User: The target is glycine cleavage system protein H from Lapidilactobacillus: MTEQTYFWQEKMANGQIKLGLNQSAREELGQVKYAELPQVDQKLAIGDTLLAVEAQKMVQDLPTPIAGRIVATHEALTTTPELLDTDDDQENWIAIVDQD

The starting design is a 77-residue minibinder: SSEEERILKALAVSKDPEDQLLFLKMRLRVAERELAEAKAAAGEMSPEEARREIEVAEQVRDRLLRKIEEAERRLNQ

Predicted structure:
């Protein structure tokens, strides 16, 4: 069984972690039609949903790879989910997590 | 339609619970239309492709029905 990852992770200068959709996830999902973001200040445990997607090939809740508090989300995804289809981290990022 | 899309985008960012319910209901109308279109196009693709497209469209519709039921319950408290 292959361990599945859906997100790239970037540690920011302040120590918080930015999460975005990786290429493997984009290939598996196909074009994203709708994305449901977590709420700012929501606390997530490993396995809780980071992003719920309705996409060309599937409908799936994608679990967070890390635990923490959501400090920011990419709100443009609510109206422009196709940004997740790009291979540009500035466009396909989803949330910033504080692990403290 | 372009008007439908404009309304959906405005509702998508609203924090008003009644707008959030309306957003779900409009998304449901779109989902029902897309399911019908997938069924109508099924003869133009392989049986496996048709089944997958219909299944995905049904999952979207069913998710929205559940979300609408929950939202209506909360508004009726």
């Amino acid at each position: 069984m292959t361990e599945q990852t859906y997100f790239w992770q970037e540690k920011m200068a302040n120590g918080q972690i930015k999460l975005g959709l990786n290429q493997s996830a984009r290939e598996e999902l196909g074009q994203v039609k709708y994305a449901e973001l977590p709420q700012v200040d929501q606390k997530l445990a490993i396995g809780d949903t980071l992003l719920a997607v309705e996409a060309q090939k599937m409908v799936q809740d994608l679990p967070t790879p890390i635990a923490g508090r959501i400090v920011a989300t990419h709100e443009a995804l609510t109206t422009t989910p196709e940004l997740l289809d790009t291979d540009d981290d500035q466009e396909n990022w989803i949330a910033i997590v504080d692990q403290d | 339609s372009s008007e439908e899309e404009r309304i959906l985008k405005a509702l998508a960012v609203s924090k008003d619970p009644e707008d959030q319910l309306l957003f779900l209901k409009m998304r449901l109308r779109v989902a029902e239309r897309e399911l019908a279109e997938a069924k109508a196009a099924a003869g133009e693709m392989s049986p496996e492709e048709a089944r997958r497209e219909i299944e995905v469209a049904e999952q979207v519709r069913d998710r929205l029905l559940r979300k609408i039921e929950e939202a209506e319950r909360r508004l009726n408290q």

Where do they meet?

Expert: Mainly on the target's strands, at Y34, E36, E54, V59 and D61, which mix acidic and hydrophobic side chains. Nearby are loop residue K57 and helical T78 and T79. Every structure and binding outcome here is computed, with nothing measured. Each mutant is compared with its parent, the best design up to that point.

User: What does V60→N do, in the binder's third helix?

Expert: Predicted affinity decreases sharply. V60 rests against the target's E54, whereas the mutant cannot be placed reliably on the target. A polar amide is probably a poor substitute for valine's compact hydrophobic surface.

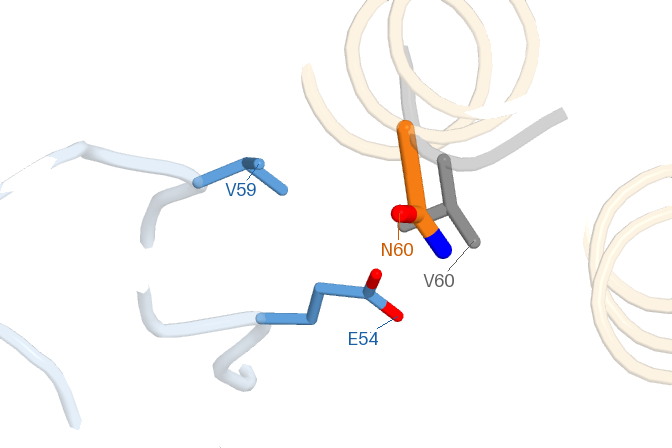
V60→N near the target's E54 and V59, with the old side chain gray, the new one orange and target residues blue. Dashes in these pictures mark polar contacts in a single prediction; the text follows the consensus of the predictions, so the two can differ.

User: And R63→I, in the same helix?

Expert: This is expected to be a much weaker binder. R63 lies against the target's V59 and forms a salt bridge with D61. Isoleucine still meets V59 but offers the acid nothing, which likely matters. The binder's Q59 also loses its contact with V59.

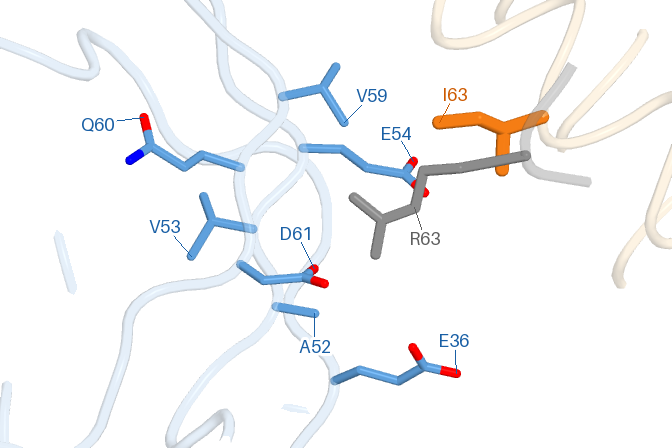
R63→I with target residues including V59 and D61.

User: What about R63→E?

Expert: The mutation is predicted to be very harmful. Glutamate keeps the V59 contact but puts a negative charge beside the target's D61, probably turning attraction into repulsion. Elsewhere, the binder's R27 and E34 gain salt bridges to the target's E36 and K33, and its V60 replaces Q59 against V59, evidently without compensating.

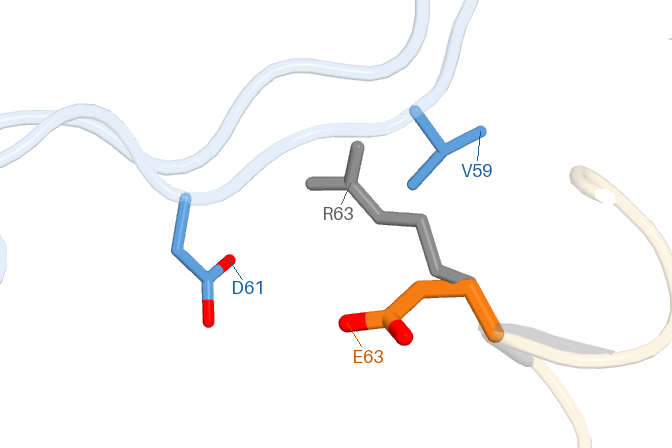
R63→E near the target's V59 and D61, with the old binder laid onto the new pose.

User: How does E44→R fare, in the second helix?

Expert: Predicted affinity is essentially unchanged, and the parent stays. Neither side chain has a lasting contact with the target, which may be why a charge reversal is tolerated.

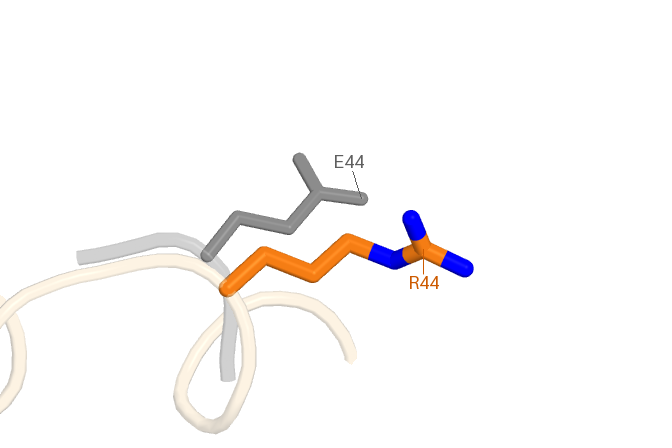
E44→R, with no target residue close enough to be drawn.

User: And A12→L, in the first helix?

Expert: Predicted affinity decreases steeply. A12 only grazes the target's T78, and with leucine the modelled complex becomes uncertain. There may be too little room for a larger side chain.

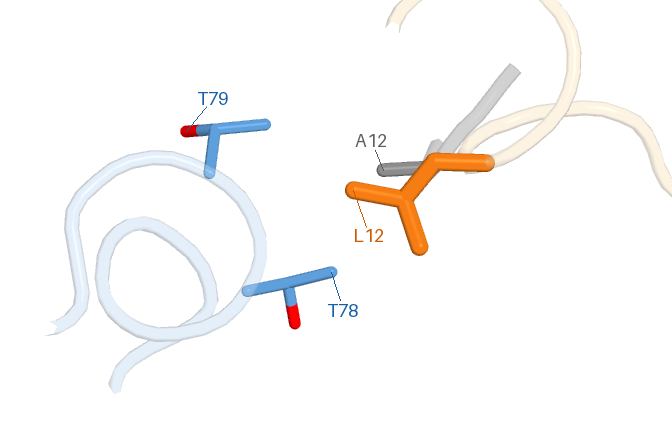
A12→L beside the target's T78 and T79.

User: What happens with R63→H?

Expert: A far weaker binder is expected. Arginine's contacts with the target's V59 and D61 give way to no dependable binding arrangement. Histidine is shorter and mostly uncharged, so it may be unable to engage D61 from here.

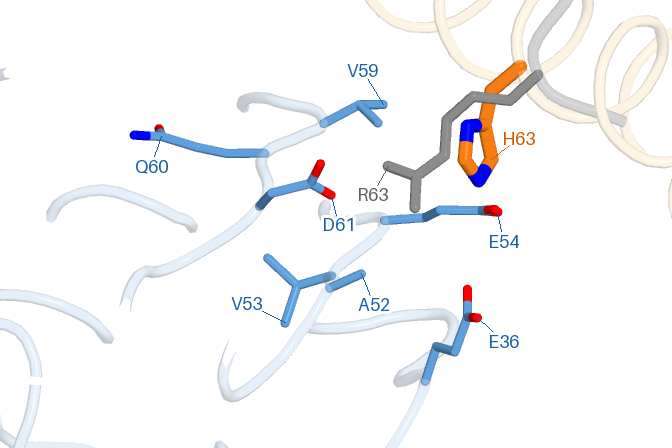
R63→H with target residues including V59 and D61.

User: What about K67→F, a turn further along?

Expert: It is predicted to be very harmful. K67 forms a salt bridge with the target's E36, and the mutant's placement is unreliable. A bulky, nonpolar ring plausibly suits this acidic patch much less than a flexible, positive lysine.

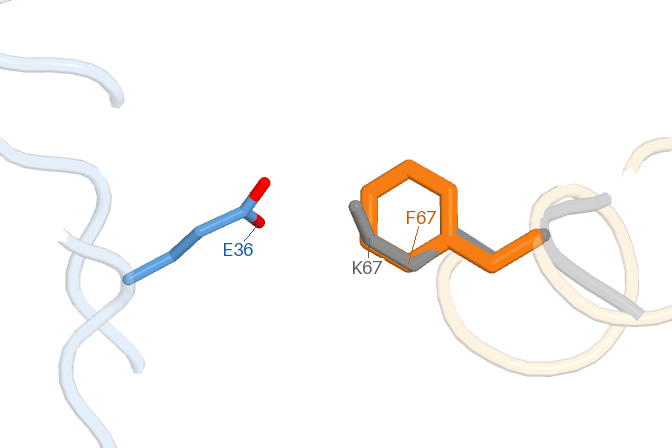
K67→F near the target's E36, with the mutant laid onto the parent's pose.

User: And F23→Q, in the second helix?

Expert: Predicted affinity decreases. F23 sits against the target's Y34, while glutamine holds no stable contact. The binder's R27 gains a hydrogen bond to Y34, but that apparently cannot replace the packing of one aromatic ring on another.

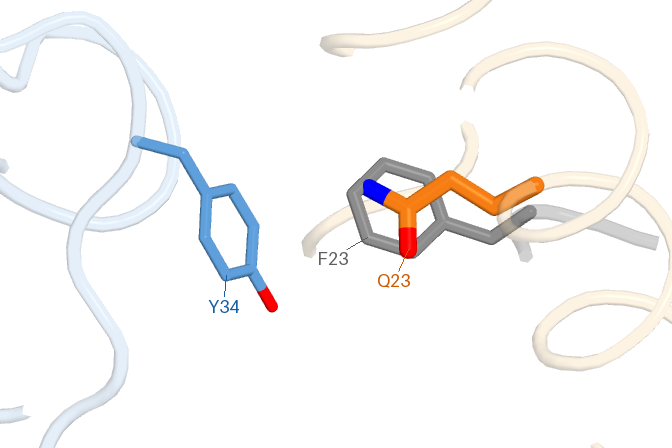
F23→Q beside the target's Y34.

User: What does R63→Y do?

Expert: Predicted affinity increases, and this mutant becomes the parent. Tyrosine gives up the salt bridge but lies against both V59 and D61 on the target, and hydrogen-bonds to D61. That pairing of a broad ring with a far-reaching donor is the likely advantage.

The binder's R27 and E34 also gain salt bridges to the target's E36 and K33, its V60 replaces Q59 against V59, and its K67 lets go of E36. The same gains appear with R63→E, so they cannot alone explain the result.

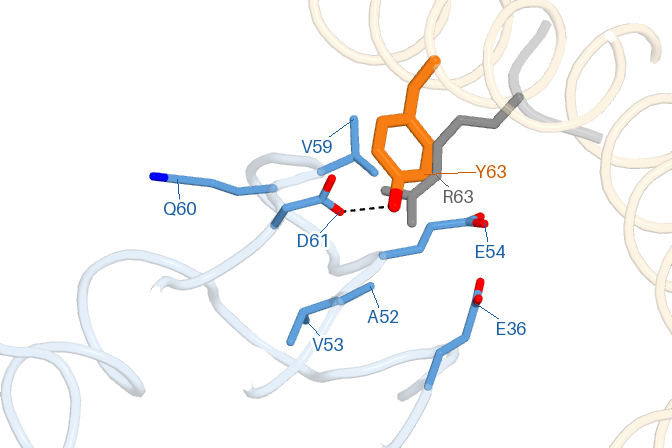
R63→Y with target residues including V59 and D61.

User: On that parent, how does F23→E fare?

Expert: It is expected to be a much weaker binder. The ring that meets the target's Y34 is gone, and no trustworthy complex emerges. Like glutamine, glutamate lacks an aromatic face, and its charge may be a further liability on this acidic surface.

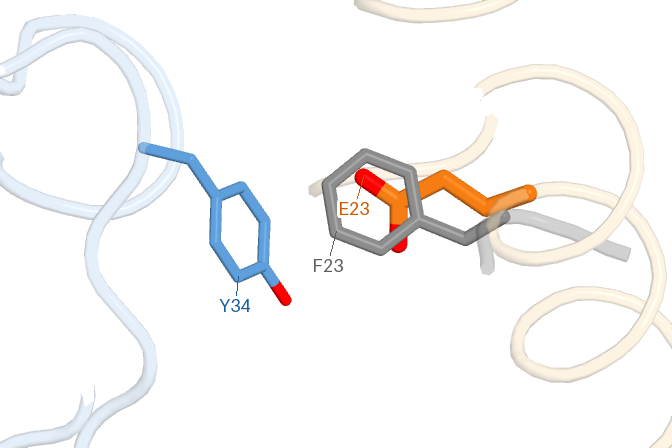
F23→E beside the target's Y34.

User: What about L8→R, in the first helix?

Expert: Predicted affinity decreases greatly. L8 just brushes the target's Y34, and arginine finds no lasting partner, although the binder's K67 regains its salt bridge with E36. These contacts hardly explain so large a drop. Perhaps leucine helps hold the binder's helices together.

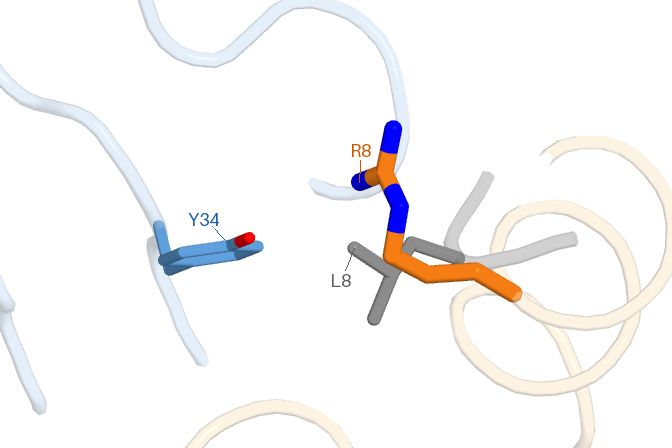
L8→R near the target's Y34.

User: And its neighbor, K9→E?

Expert: That mutation is predicted to be very harmful. In this parent K9 makes only slight contact with the target's T79, yet glutamate leaves the binder's placement in doubt. Added negative charge facing an acidic target is a possible cause, though the contact itself says little.

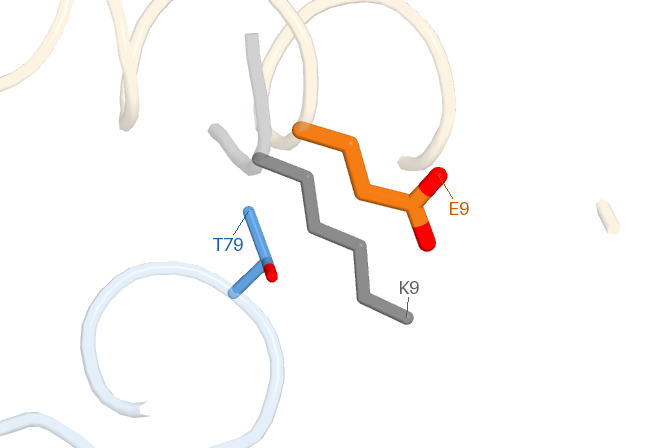
K9→E beside the target's T79.

User: What happens with R27→W, in the second helix?

Expert: A much weaker binder is expected. R27 leans on the target's Y34 and forms salt bridges with E36 and E54, whereas the mutant has no convincing docked position. Tryptophan could in principle stack on tyrosine, but it is bulky and cannot balance those acids.

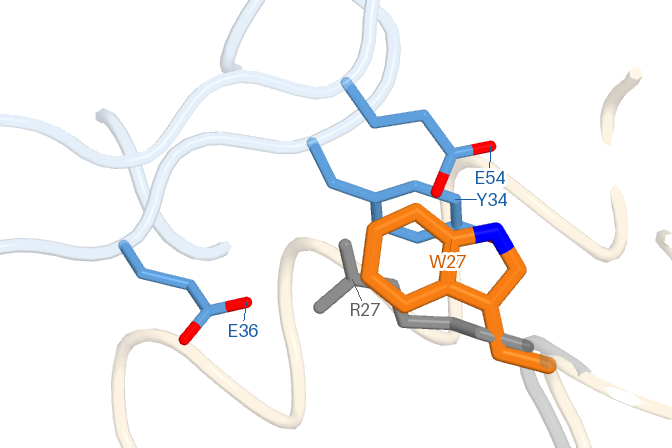
R27→W near the target's Y34, E36 and E54, with the mutant laid onto the parent's pose.

User: And E34→L, further along that helix?

Expert: It is predicted to be harmless, though no real gain, so the parent stays. The binder's E34 forms a salt bridge with the target's K33, which leucine merely skims. That bridge seems to contribute little overall.

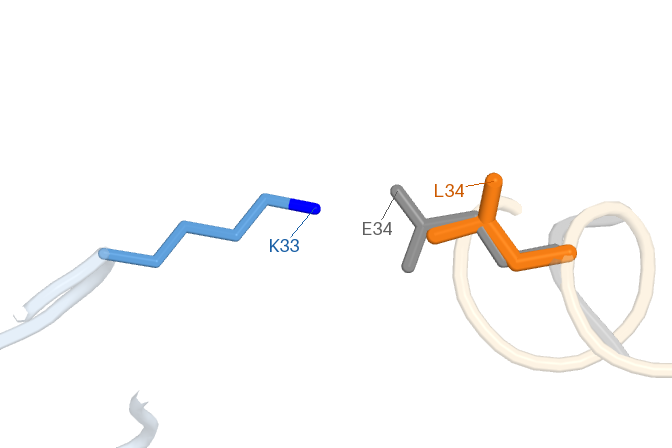
E34→L beside the target's K33.

User: How about L24→S, also in the second helix?

Expert: Predicted affinity decreases markedly. L24 makes glancing contact with the target's E36, and serine loses it. That seems too little to account for the result. A small polar residue may instead weaken the helix or the packing that supports the binder's F23 and R27.

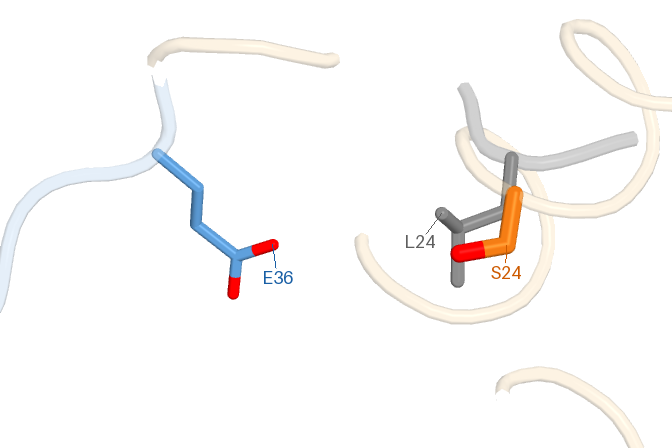
L24→S near the target's E36.

User: What does E34→N do?

Expert: This is expected to be a stronger binder, and it becomes the parent. The salt bridge to the target's K33 disappears and asparagine makes no persistent contact, so the contacts do not explain the gain. Nor does removing negative charge by itself, since leucine does that too without a benefit.

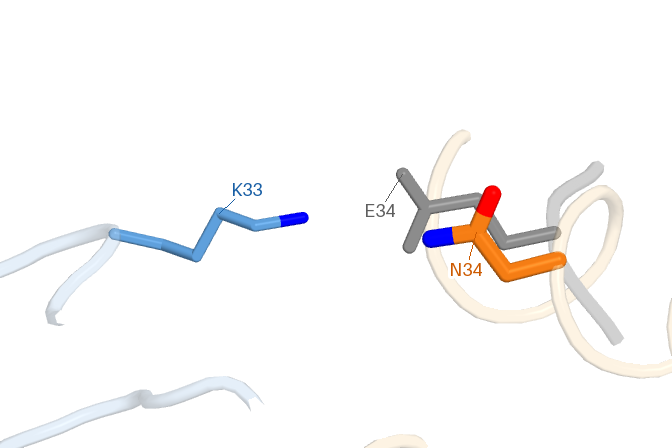
E34→N near the target's K33.

User: And V56→I, in the third helix?

Expert: Predicted affinity stays about level, so the mutation is not kept. Valine and isoleucine both rest against the target's K57, and the extra carbon appears to add little.

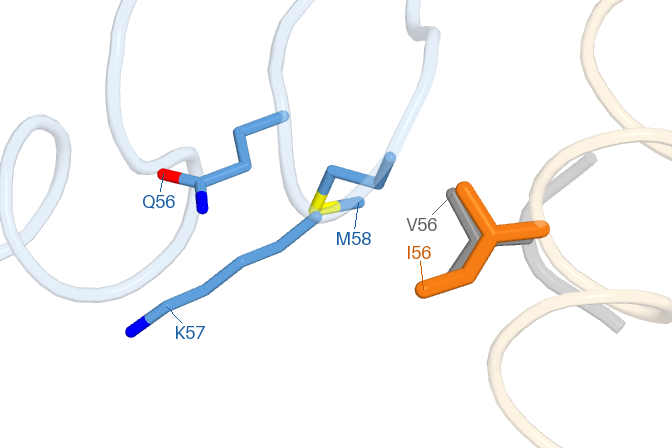
V56→I beside the target's Q56, K57 and M58.

User: Which design comes out best overall?

Expert: The one carrying R63→Y and E34→N, which is expected to be a much stronger binder than the starting design and has a confidently modelled interface.

Its sequence is: SSEEERILKALAVSKDPEDQLLFLKMRLRVAERNLAEAKAAAGEMSPEEARREIEVAEQVRDYLLRKIEEAERRLNQ

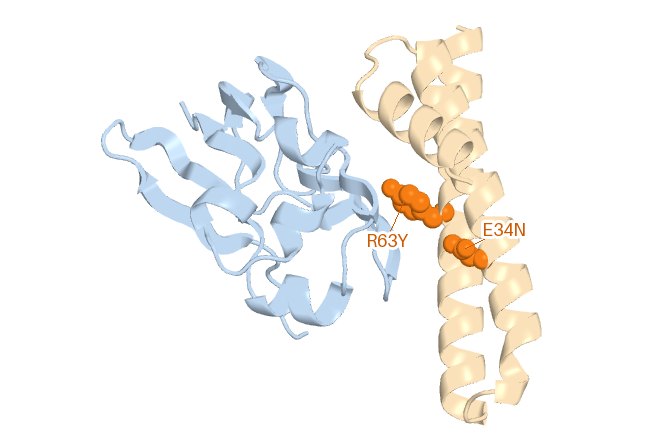
The whole final complex, with the target pale blue, the binder pale orange and the side chains that differ from the start as orange spheres.

User: So what does this target want from a binder?

Expert: The predictions favor hydrophobic packing combined with partners for the target's acids. In the second helix, that means aromatic F23 against the target's Y34, and long, positive R27 reaching Y34, E36 and E54. In the third, it means compact, nonpolar V60 against E54 and V59, and Y63 covering V59 while hydrogen-bonding to D61. Positive K67 is also favored, pairing with the target's E36 at the start and D61 in the final design.

Valine or isoleucine serves at binder position 56, against the target's K57. Asparagine is preferred at binder position 34 for unclear reasons, and position 44 tolerates either charge.

The predictions argue against polar replacements for the binder's F23 or V60, aromatic rings in place of R27 or K67, glutamate at 9 or 63, and isoleucine or histidine at 63. They also favor keeping its L8, A12 and L24, where light contact with the target does not mean freedom to mutate.